Client: The target is a DUF2511 domain-containing protein from Serratia: MKKILTTVLLTALFFSPVSFAKPPQVIEKSEYKGQWPFSFKEGALQCIKGGAFVLDYDSGKMYALTGLARSIASRVGALPLEPDSEVWLDDPNDPGSKISLSNMTSKALALCDE

The starting antibody Fv is: VH: QVQLQESGPGLVKPSETLSLTCTVSGFSITSYHLHWVRQAPGKGLEWLGVIGIDGDTFYNTPFTSRLTISVDTSKNQFSLKLSSVTAADTAVYYCARGDKSNLAHWGQGTLVTVSS VL: EIVLTQSPDFQSVTPKEKVTITCRASQSVYNSLHWYQQKPDQSPKLLIKHVFILDSGIPSRFSGSGSGTDFTLTINSLEAEDAATYYCQQSYDDPWTFGQGTKLEIK

The predicted pose of the binder on its target:
Amino acid sequence: MKKILTTVLLTALFFSPVSFAKPPQVIEKSEYKGQWPFSFKEGALQCIKGGAFVLDYDSGKMYALTGLARSIASRVGALPLEPDSEVWLDDPNDPGSKISLSNMTSKALALCDE
Amino acid sequence: QVQLQESGPGLVKPSETLSLTCTVSGFSITSYHLHWVRQAPGKGLEWLGVIGIDGDTFYNTPFTSRLTISVDTSKNQFSLKLSSVTAADTAVYYCARGDKSNLAHWGQGTLVTVSS
Amino acid sequence: EIVLTQSPDFQSVTPKEKVTITCRASQSVYNSLHWYQQKPDQSPKLLIKHVFILDSGIPSRFSGSGSGTDFTLTINSLEAEDAATYYCQQSYDDPWTFGQGTKLEIK
């Protein structure tokens, strides 16, 4: 007679979720190595549900850095970061382009791996 | 100047639909996340749901089958409909605008009483 | 659902005292914790966003601190107009939740 082990699987479903993201990482223009992409001078990078975000400490606004972050922005009260945003700086060395967010995005996504 | 104001019937019968409208000025409703929050008399604040900038809606779990949040861009209004109401739905209802991950702008609130 | 538990539920205080209100989350909300003030018969008013950032026009006697699961709202030198109910709120995960509230009365 096979034992019914279905109850063991159902018990696993009642465990509280555990967050695996690392704490938010403070970023400061004065300590940043590379080209700083934001109009604000201090903020925090964070990972929420696999999405990368940046919080502007001056305004208190949070912006989505990745497509996943943009798709959940309304659930966490974040805004999209549009190319015409005053928060995302133009590249003085390449008129018409914005300063790359790739390094900031990579730093924020590294917070998702815990 | 950012302003939000709730309007709608103050008395609703049990089993009927509670319907409220938030009229806004000083901003476009398509540029912000728009929320409904309620407060039962003598109780704390309860978040009901949001309609995001992209038009996506998300409702608090107890309300997923009864709540609808919608926008009317031509009138610069958004609305709440809550179906099958009971006395437990008696509360002050607030509309609010999310500038960010918080609720910086609130309407005055409107009391809705569910009674026979 | 993330439960926010405030302490105390009620506090009677005299003007010019320092007041501390705590908020504990059932799981980490990181820095996605905000504070609201609600005076009798008024709408809630945002005080502090993201733990420690004062909203525009909020007096500097208000401050916030904490991280993760444990947060504190502090009023340095209470004023009579600060008599109100205070709520913490998290925006880390849906649904958004509020603490049960802390009512401050002036003695």

Consultant: All structures and outcomes here are computed predictions, not experimental measurements.

Client: With each chain numbered sequentially, the first mutant has VL Y30→T and N31→G in CDR-L1. Does it attach better than the start?

Consultant: No, it is predicted to attach less well. Both side chains shrink, but neither design can be placed reliably on the target, so contacts offer no explanation.

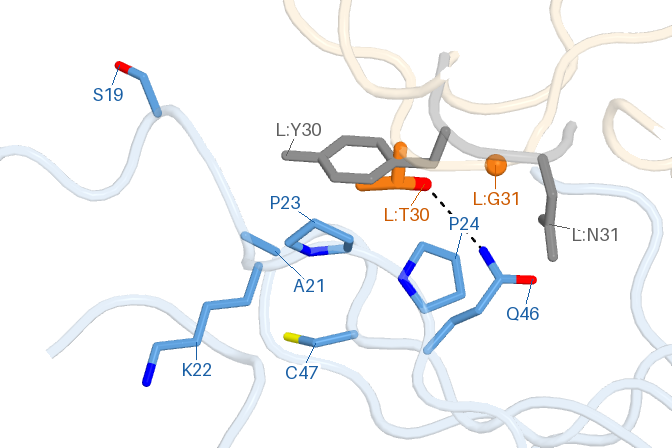
VL Y30→T and N31→G near target P23, P24 and Q46, with old side chains gray, new ones orange and target residues blue. Throughout, dashed lines are the polar contacts of just the one model drawn; the discussion ignores those that don't recur across predictions.

Client: What is the outcome of VL Y92→W with D93→K, in CDR-L3?

Consultant: A reduction in predicted binding. One replacement enlarges a ring and the other reverses a charge, but their effects are inseparable and the placement stays uncertain.

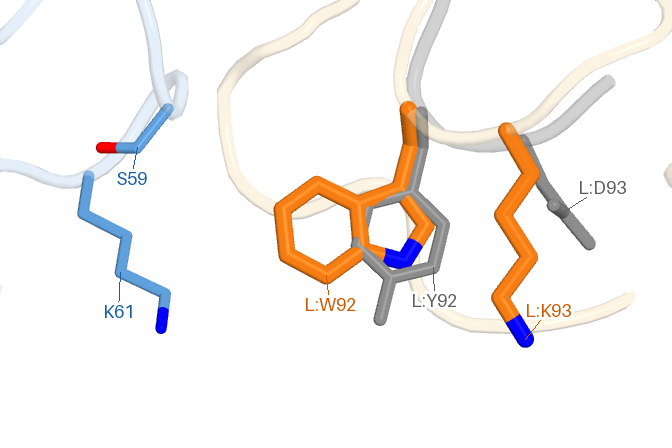
VL Y92→W and D93→K near target S59 and K61, with the old binder overlaid on the new pose.

Client: Is VL F52→Y, in CDR-L2, deleterious?

Consultant: Yes, it is predicted to be. It adds only a hydroxyl, and there is no dependable structure to show why that matters.

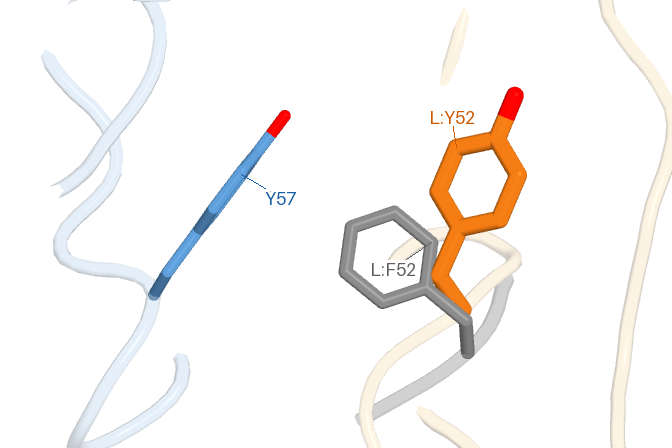
VL F52→Y near target Y57.

Client: Does VL Y30→D make the binder attach better?

Consultant: No, modelled attachment is weaker. A small acid replaces an aromatic ring, with the contacts of both unresolved.

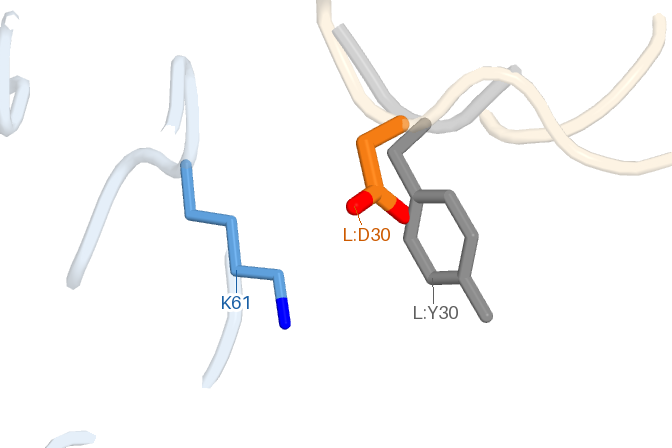
VL Y30→D near target K61, with the old binder overlaid on the new pose.

Client: What comes of VH H33→L in CDR-H1 with VH I53→L in CDR-H2?

Consultant: Predicted binding falls, so the start remains the incumbent. The two leucines produce no settled binding position, leaving the cause open.

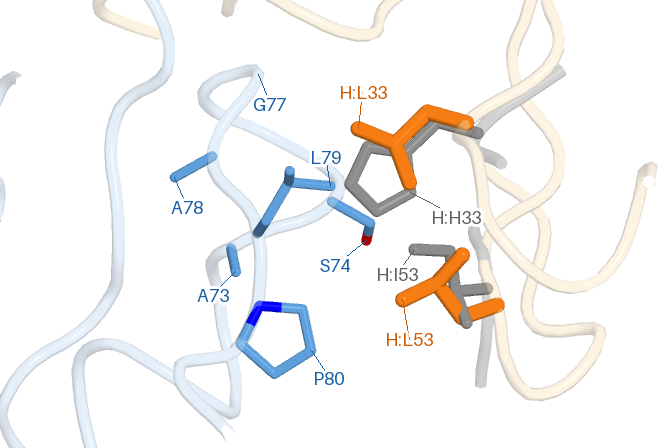
VH H33→L and I53→L near target S74, G77, A78 and L79.

Client: Does VL S32→N, in CDR-L1, harm binding?

Consultant: No, it is predicted to be highly advantageous, and this mutant becomes the incumbent. The complex is now well defined, with VL N32 hydrogen-bonding to target Q46. The longer amide probably reaches a partner that serine cannot.

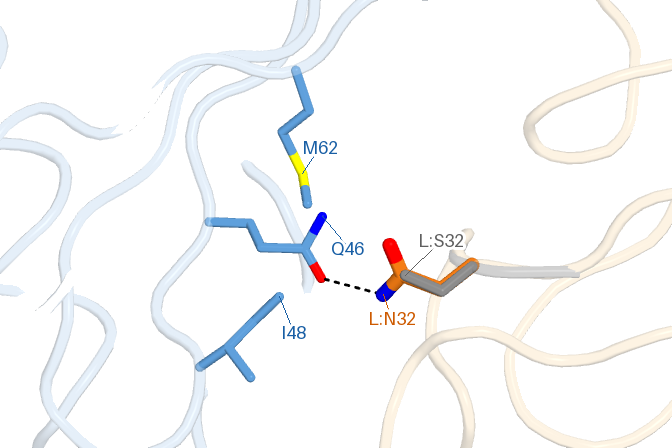
VL S32→N near target Q46, I48 and M62.

Client: VH Y32, in CDR-H1, has no consistent target contact. Is attachment better after Y32→D?

Consultant: Yes, it is computed to be better, and the replacement is carried forward. VH D32 only grazes target L79, so direct contacts do not explain the gain.

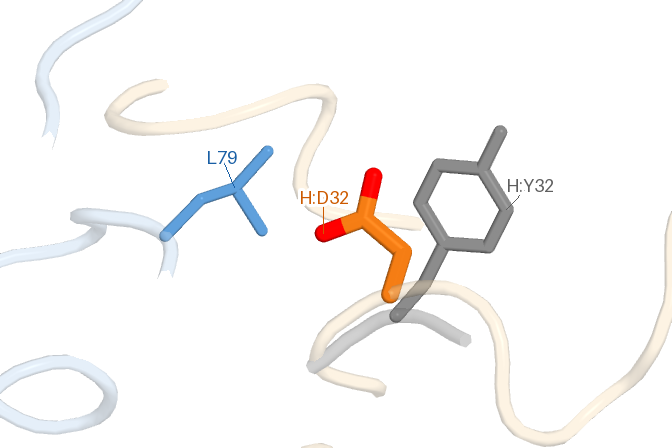
VH Y32→D near target L79.

Client: VH D99, in CDR-H3, forms a salt bridge with target K61. What is the outcome of D99→Y?

Consultant: A reduction in expected binding. Tyrosine rests against K61 and hydrogen-bonds to it, which apparently cannot make up for the charge pair. Neighbouring VH K100 also loses its packing on target L79, though it escapes the like charge of K61.

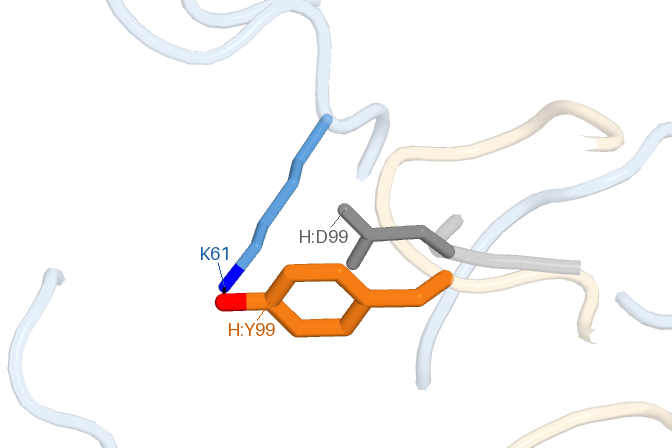
VH D99→Y near target K61.

Client: VL D93 makes a salt bridge with target K49. Is D93→I deleterious?

Consultant: Yes, severely so in the prediction, and the binder loses its defined placement. Isoleucine offers the lysine no countercharge, which suggests the bridge is an important anchor.

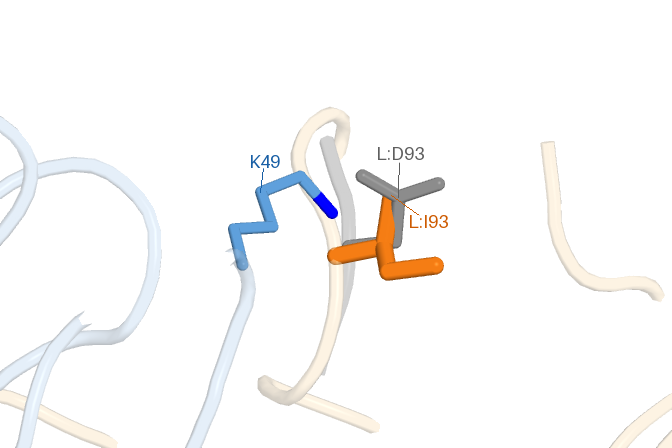
VL D93→I near target K49, overlaid on the earlier pose.

Client: VL H50, in CDR-L2, lies against target L55. Does the binder attach better with H50→G?

Consultant: No, it is predicted to attach far less well, with no trustworthy position. Glycine removes the ring that meets L55 and may also loosen the loop.

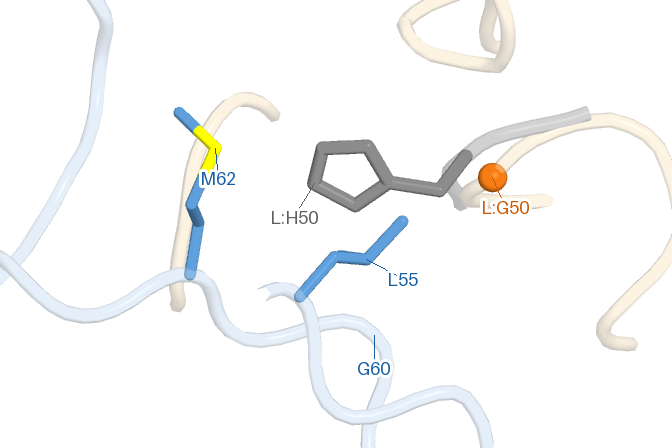
VL H50→G near target L55, G60 and M62.

Client: VL S91, in CDR-L3, just brushes target R75 and V76. What does S91→W do?

Consultant: It greatly reduces predicted binding and leaves the placement uncertain. There is probably too little room for an indole where the serine sits.

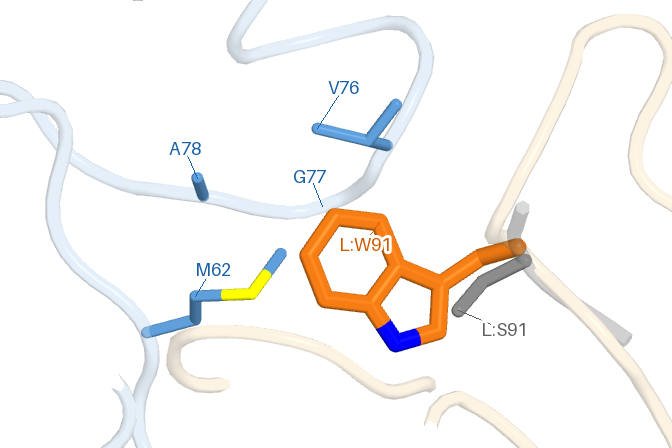
VL S91→W near target M62, V76, G77 and A78, overlaid on the earlier pose.

Client: VL N31 touches target P24 and hydrogen-bonds to Q46, while VL I53, in CDR-L2, rests on target Y57 and G60. Is N31→Q with I53→Y harmful?

Consultant: Yes, the pair is predicted to be very harmful, and no reliable complex emerges. Both side chains grow and could crowd their partners, but neither can be blamed individually.

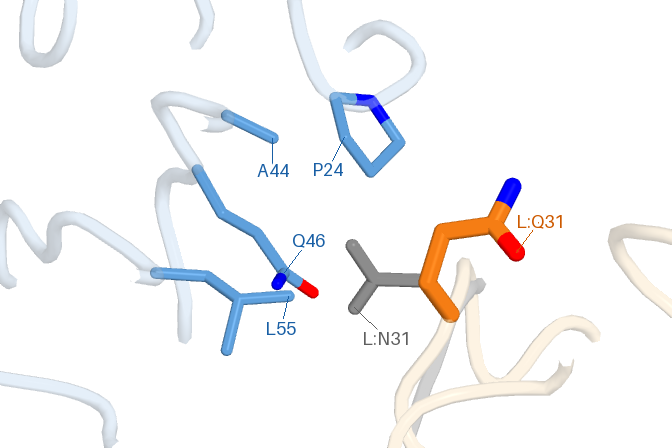
VL N31→Q near target P24, A44, Q46 and L55, overlaid on the earlier pose.

Client: At that same contact with target P24 and Q46, does VL N31→D improve attachment?

Consultant: No, modelled attachment is much weaker. Aspartate keeps the Q46 hydrogen bond but loses the P24 packing, so a charge may suit this spot poorly. Elsewhere, VL Y30 and D94 gain contacts with target K22 and R75, while VH H33, D54 and D56 lose theirs with target G77, R70 and S74, respectively.

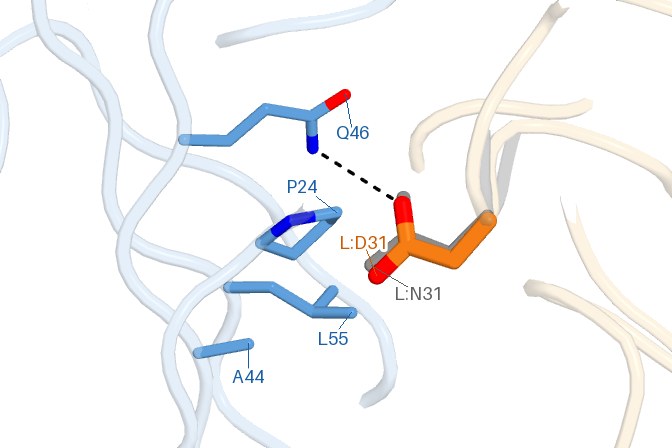
VL N31→D near target P24, A44, Q46 and L55.

Client: What is the outcome of VL D93→K, at the salt bridge to target K49?

Consultant: A large reduction in predicted binding, with no dependable placement. Lysine would face a like charge, but since isoleucine also fares badly, losing the acid is the likely common cause.

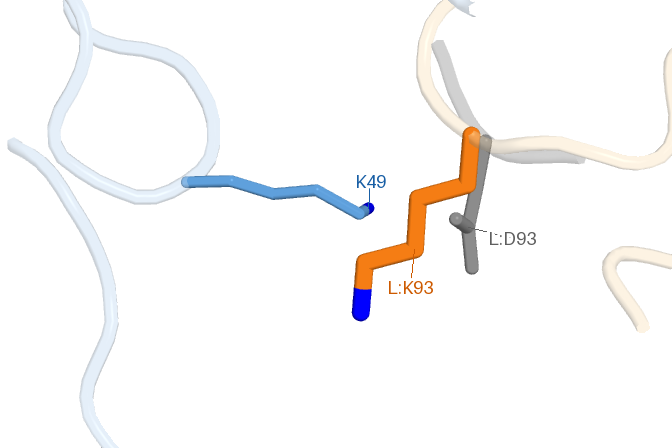
VL D93→K near target K49, overlaid on the earlier pose.

Client: VH K100, in CDR-H3, touches target L79 and the similarly charged K61, and VL N31 still meets target P24 and Q46. Is VH K100→P with VL N31→I deleterious?

Consultant: No, it is predicted to be advantageous, and both replacements join the incumbent. VH P100 fits against target K61, G77, A78 and L79, and VL I31 against target P24 and Q46. VH S101 gains a hydrogen bond to the target G77 backbone, while VL D93 and D94 gain packing on target K49 and R75.

Relief of repulsion and better nonpolar fit are plausible reasons, though neither replacement is tested alone. The three VH contacts lost with VL N31→D vanish here too, so they seem dispensable.

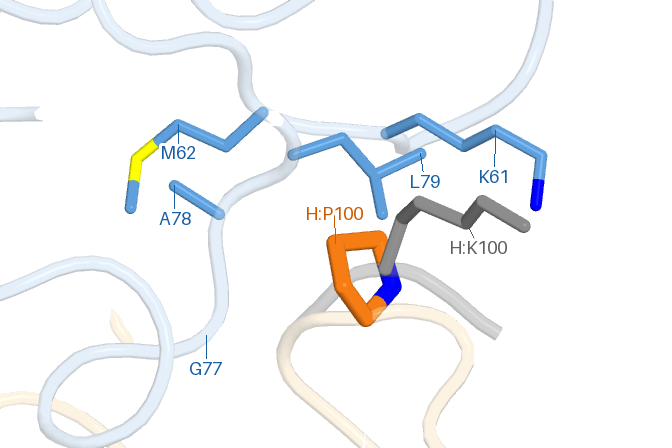
VH K100→P near target K61, G77, A78 and L79.

Client: VH F58 in CDR-H2 and VL D94 in CDR-L3 both lean on target R75. Does the binder attach better with F58→Q and D94→Y?

Consultant: No, it is expected to attach far less well. VH Q58 hardly reaches R75, although VL Y94 contacts target S74 and R75 and hydrogen-bonds to the S74 backbone. Despite other VL gains, VH H33 and S101 lose hydrogen bonds to the target backbone at A78 and G77, and VH P100 leaves target K61. The VH losses may outweigh the rest, with either replacement responsible.

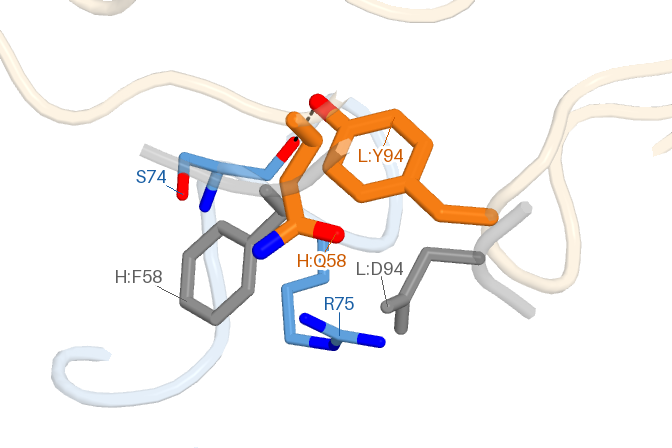
VL D94→Y and VH F58→Q near target S74 and R75.

Client: VL Y30 covers target A21, P23 and P24 and hydrogen-bonds to the A21 backbone. What follows from Y30→W?

Consultant: No meaningful shift in predicted binding, so the incumbent keeps tyrosine. Tryptophan loses A21 but still covers both prolines, suggesting that ring packing matters more than the hydrogen bond.

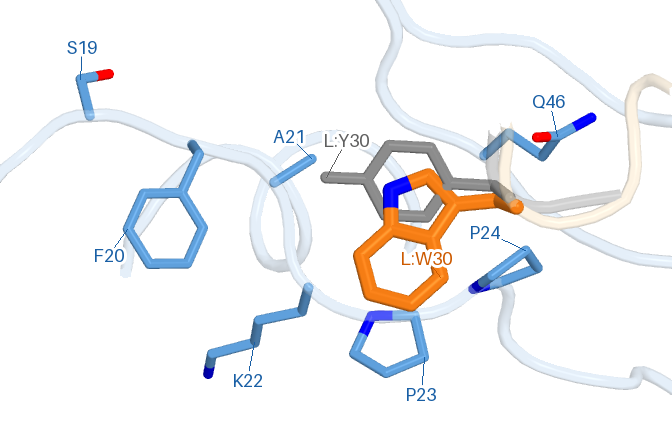
VL Y30→W near target A21, P23 and P24.

Client: VH F58 rests on target R75, and VL H50 on target L55. Is F58→L with H50→Y deleterious?

Consultant: Yes, strongly so in the prediction. VH L58 still meets R75, and VL Y50 spreads over target L55, G60 and M62. VL D94 trades packing on R75 for a salt bridge, and at target G77, VH H33 gains a contact while VH S101 loses a hydrogen bond. These contacts neither explain so large a drop nor single out one replacement.

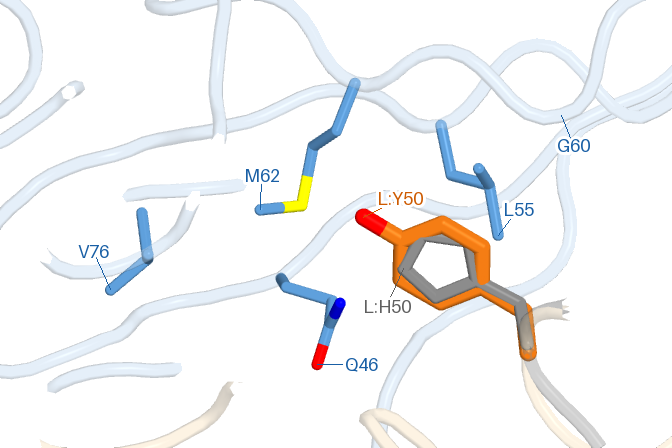
VL H50→Y near target L55, G60 and M62.

Client: Which design ranks best overall?

Consultant: The one with VH Y32→D and K100→P plus VL N31→I and S32→N, predicted to bind far better than the start: VH: QVQLQESGPGLVKPSETLSLTCTVSGFSITSDHLHWVRQAPGKGLEWLGVIGIDGDTFYNTPFTSRLTISVDTSKNQFSLKLSSVTAADTAVYYCARGDPSNLAHWGQGTLVTVSS VL: EIVLTQSPDFQSVTPKEKVTITCRASQSVYINLHWYQQKPDQSPKLLIKHVFILDSGIPSRFSGSGSGTDFTLTINSLEAEDAATYYCQQSYDDPWTFGQGTKLEIK

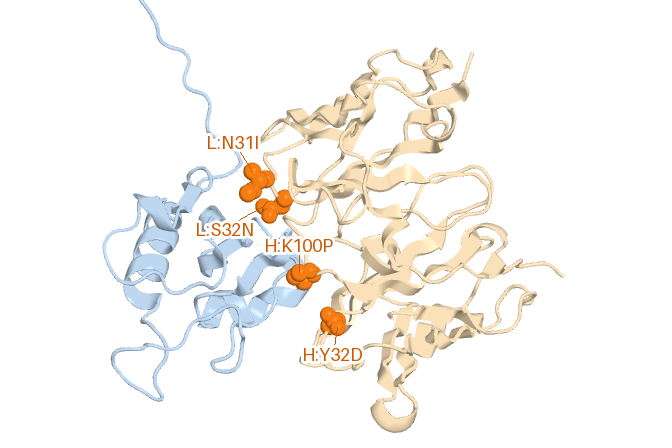
The final complex, with the target pale blue, the binder pale orange and side chains that differ from the start as orange spheres.

Client: What does this target want from a binder?

Consultant: The predictions favor asparagine at VL 32 to hydrogen-bond with target Q46, and acids at VL 93 and VH 99 to pair with target K49 and K61. They favor proline at VH 100, against target G77 to L79, together with isoleucine at VL 31, against target P24 and Q46. Aspartate at VH 32 helps for unclear reasons.

They also favor an aromatic ring at VL 30 over target P23 and P24, and keeping VL H50 on target L55. VH F58 on target R75 and the bonds from VH S101 to target G77 look worth preserving, though that evidence comes only from paired replacements.

They disfavor removing either salt-bridging acid, an acid at VL 31, bulk at VL 91 and, more tentatively, a positive charge beside target K61. Extra contacts alone do not ensure better predicted binding.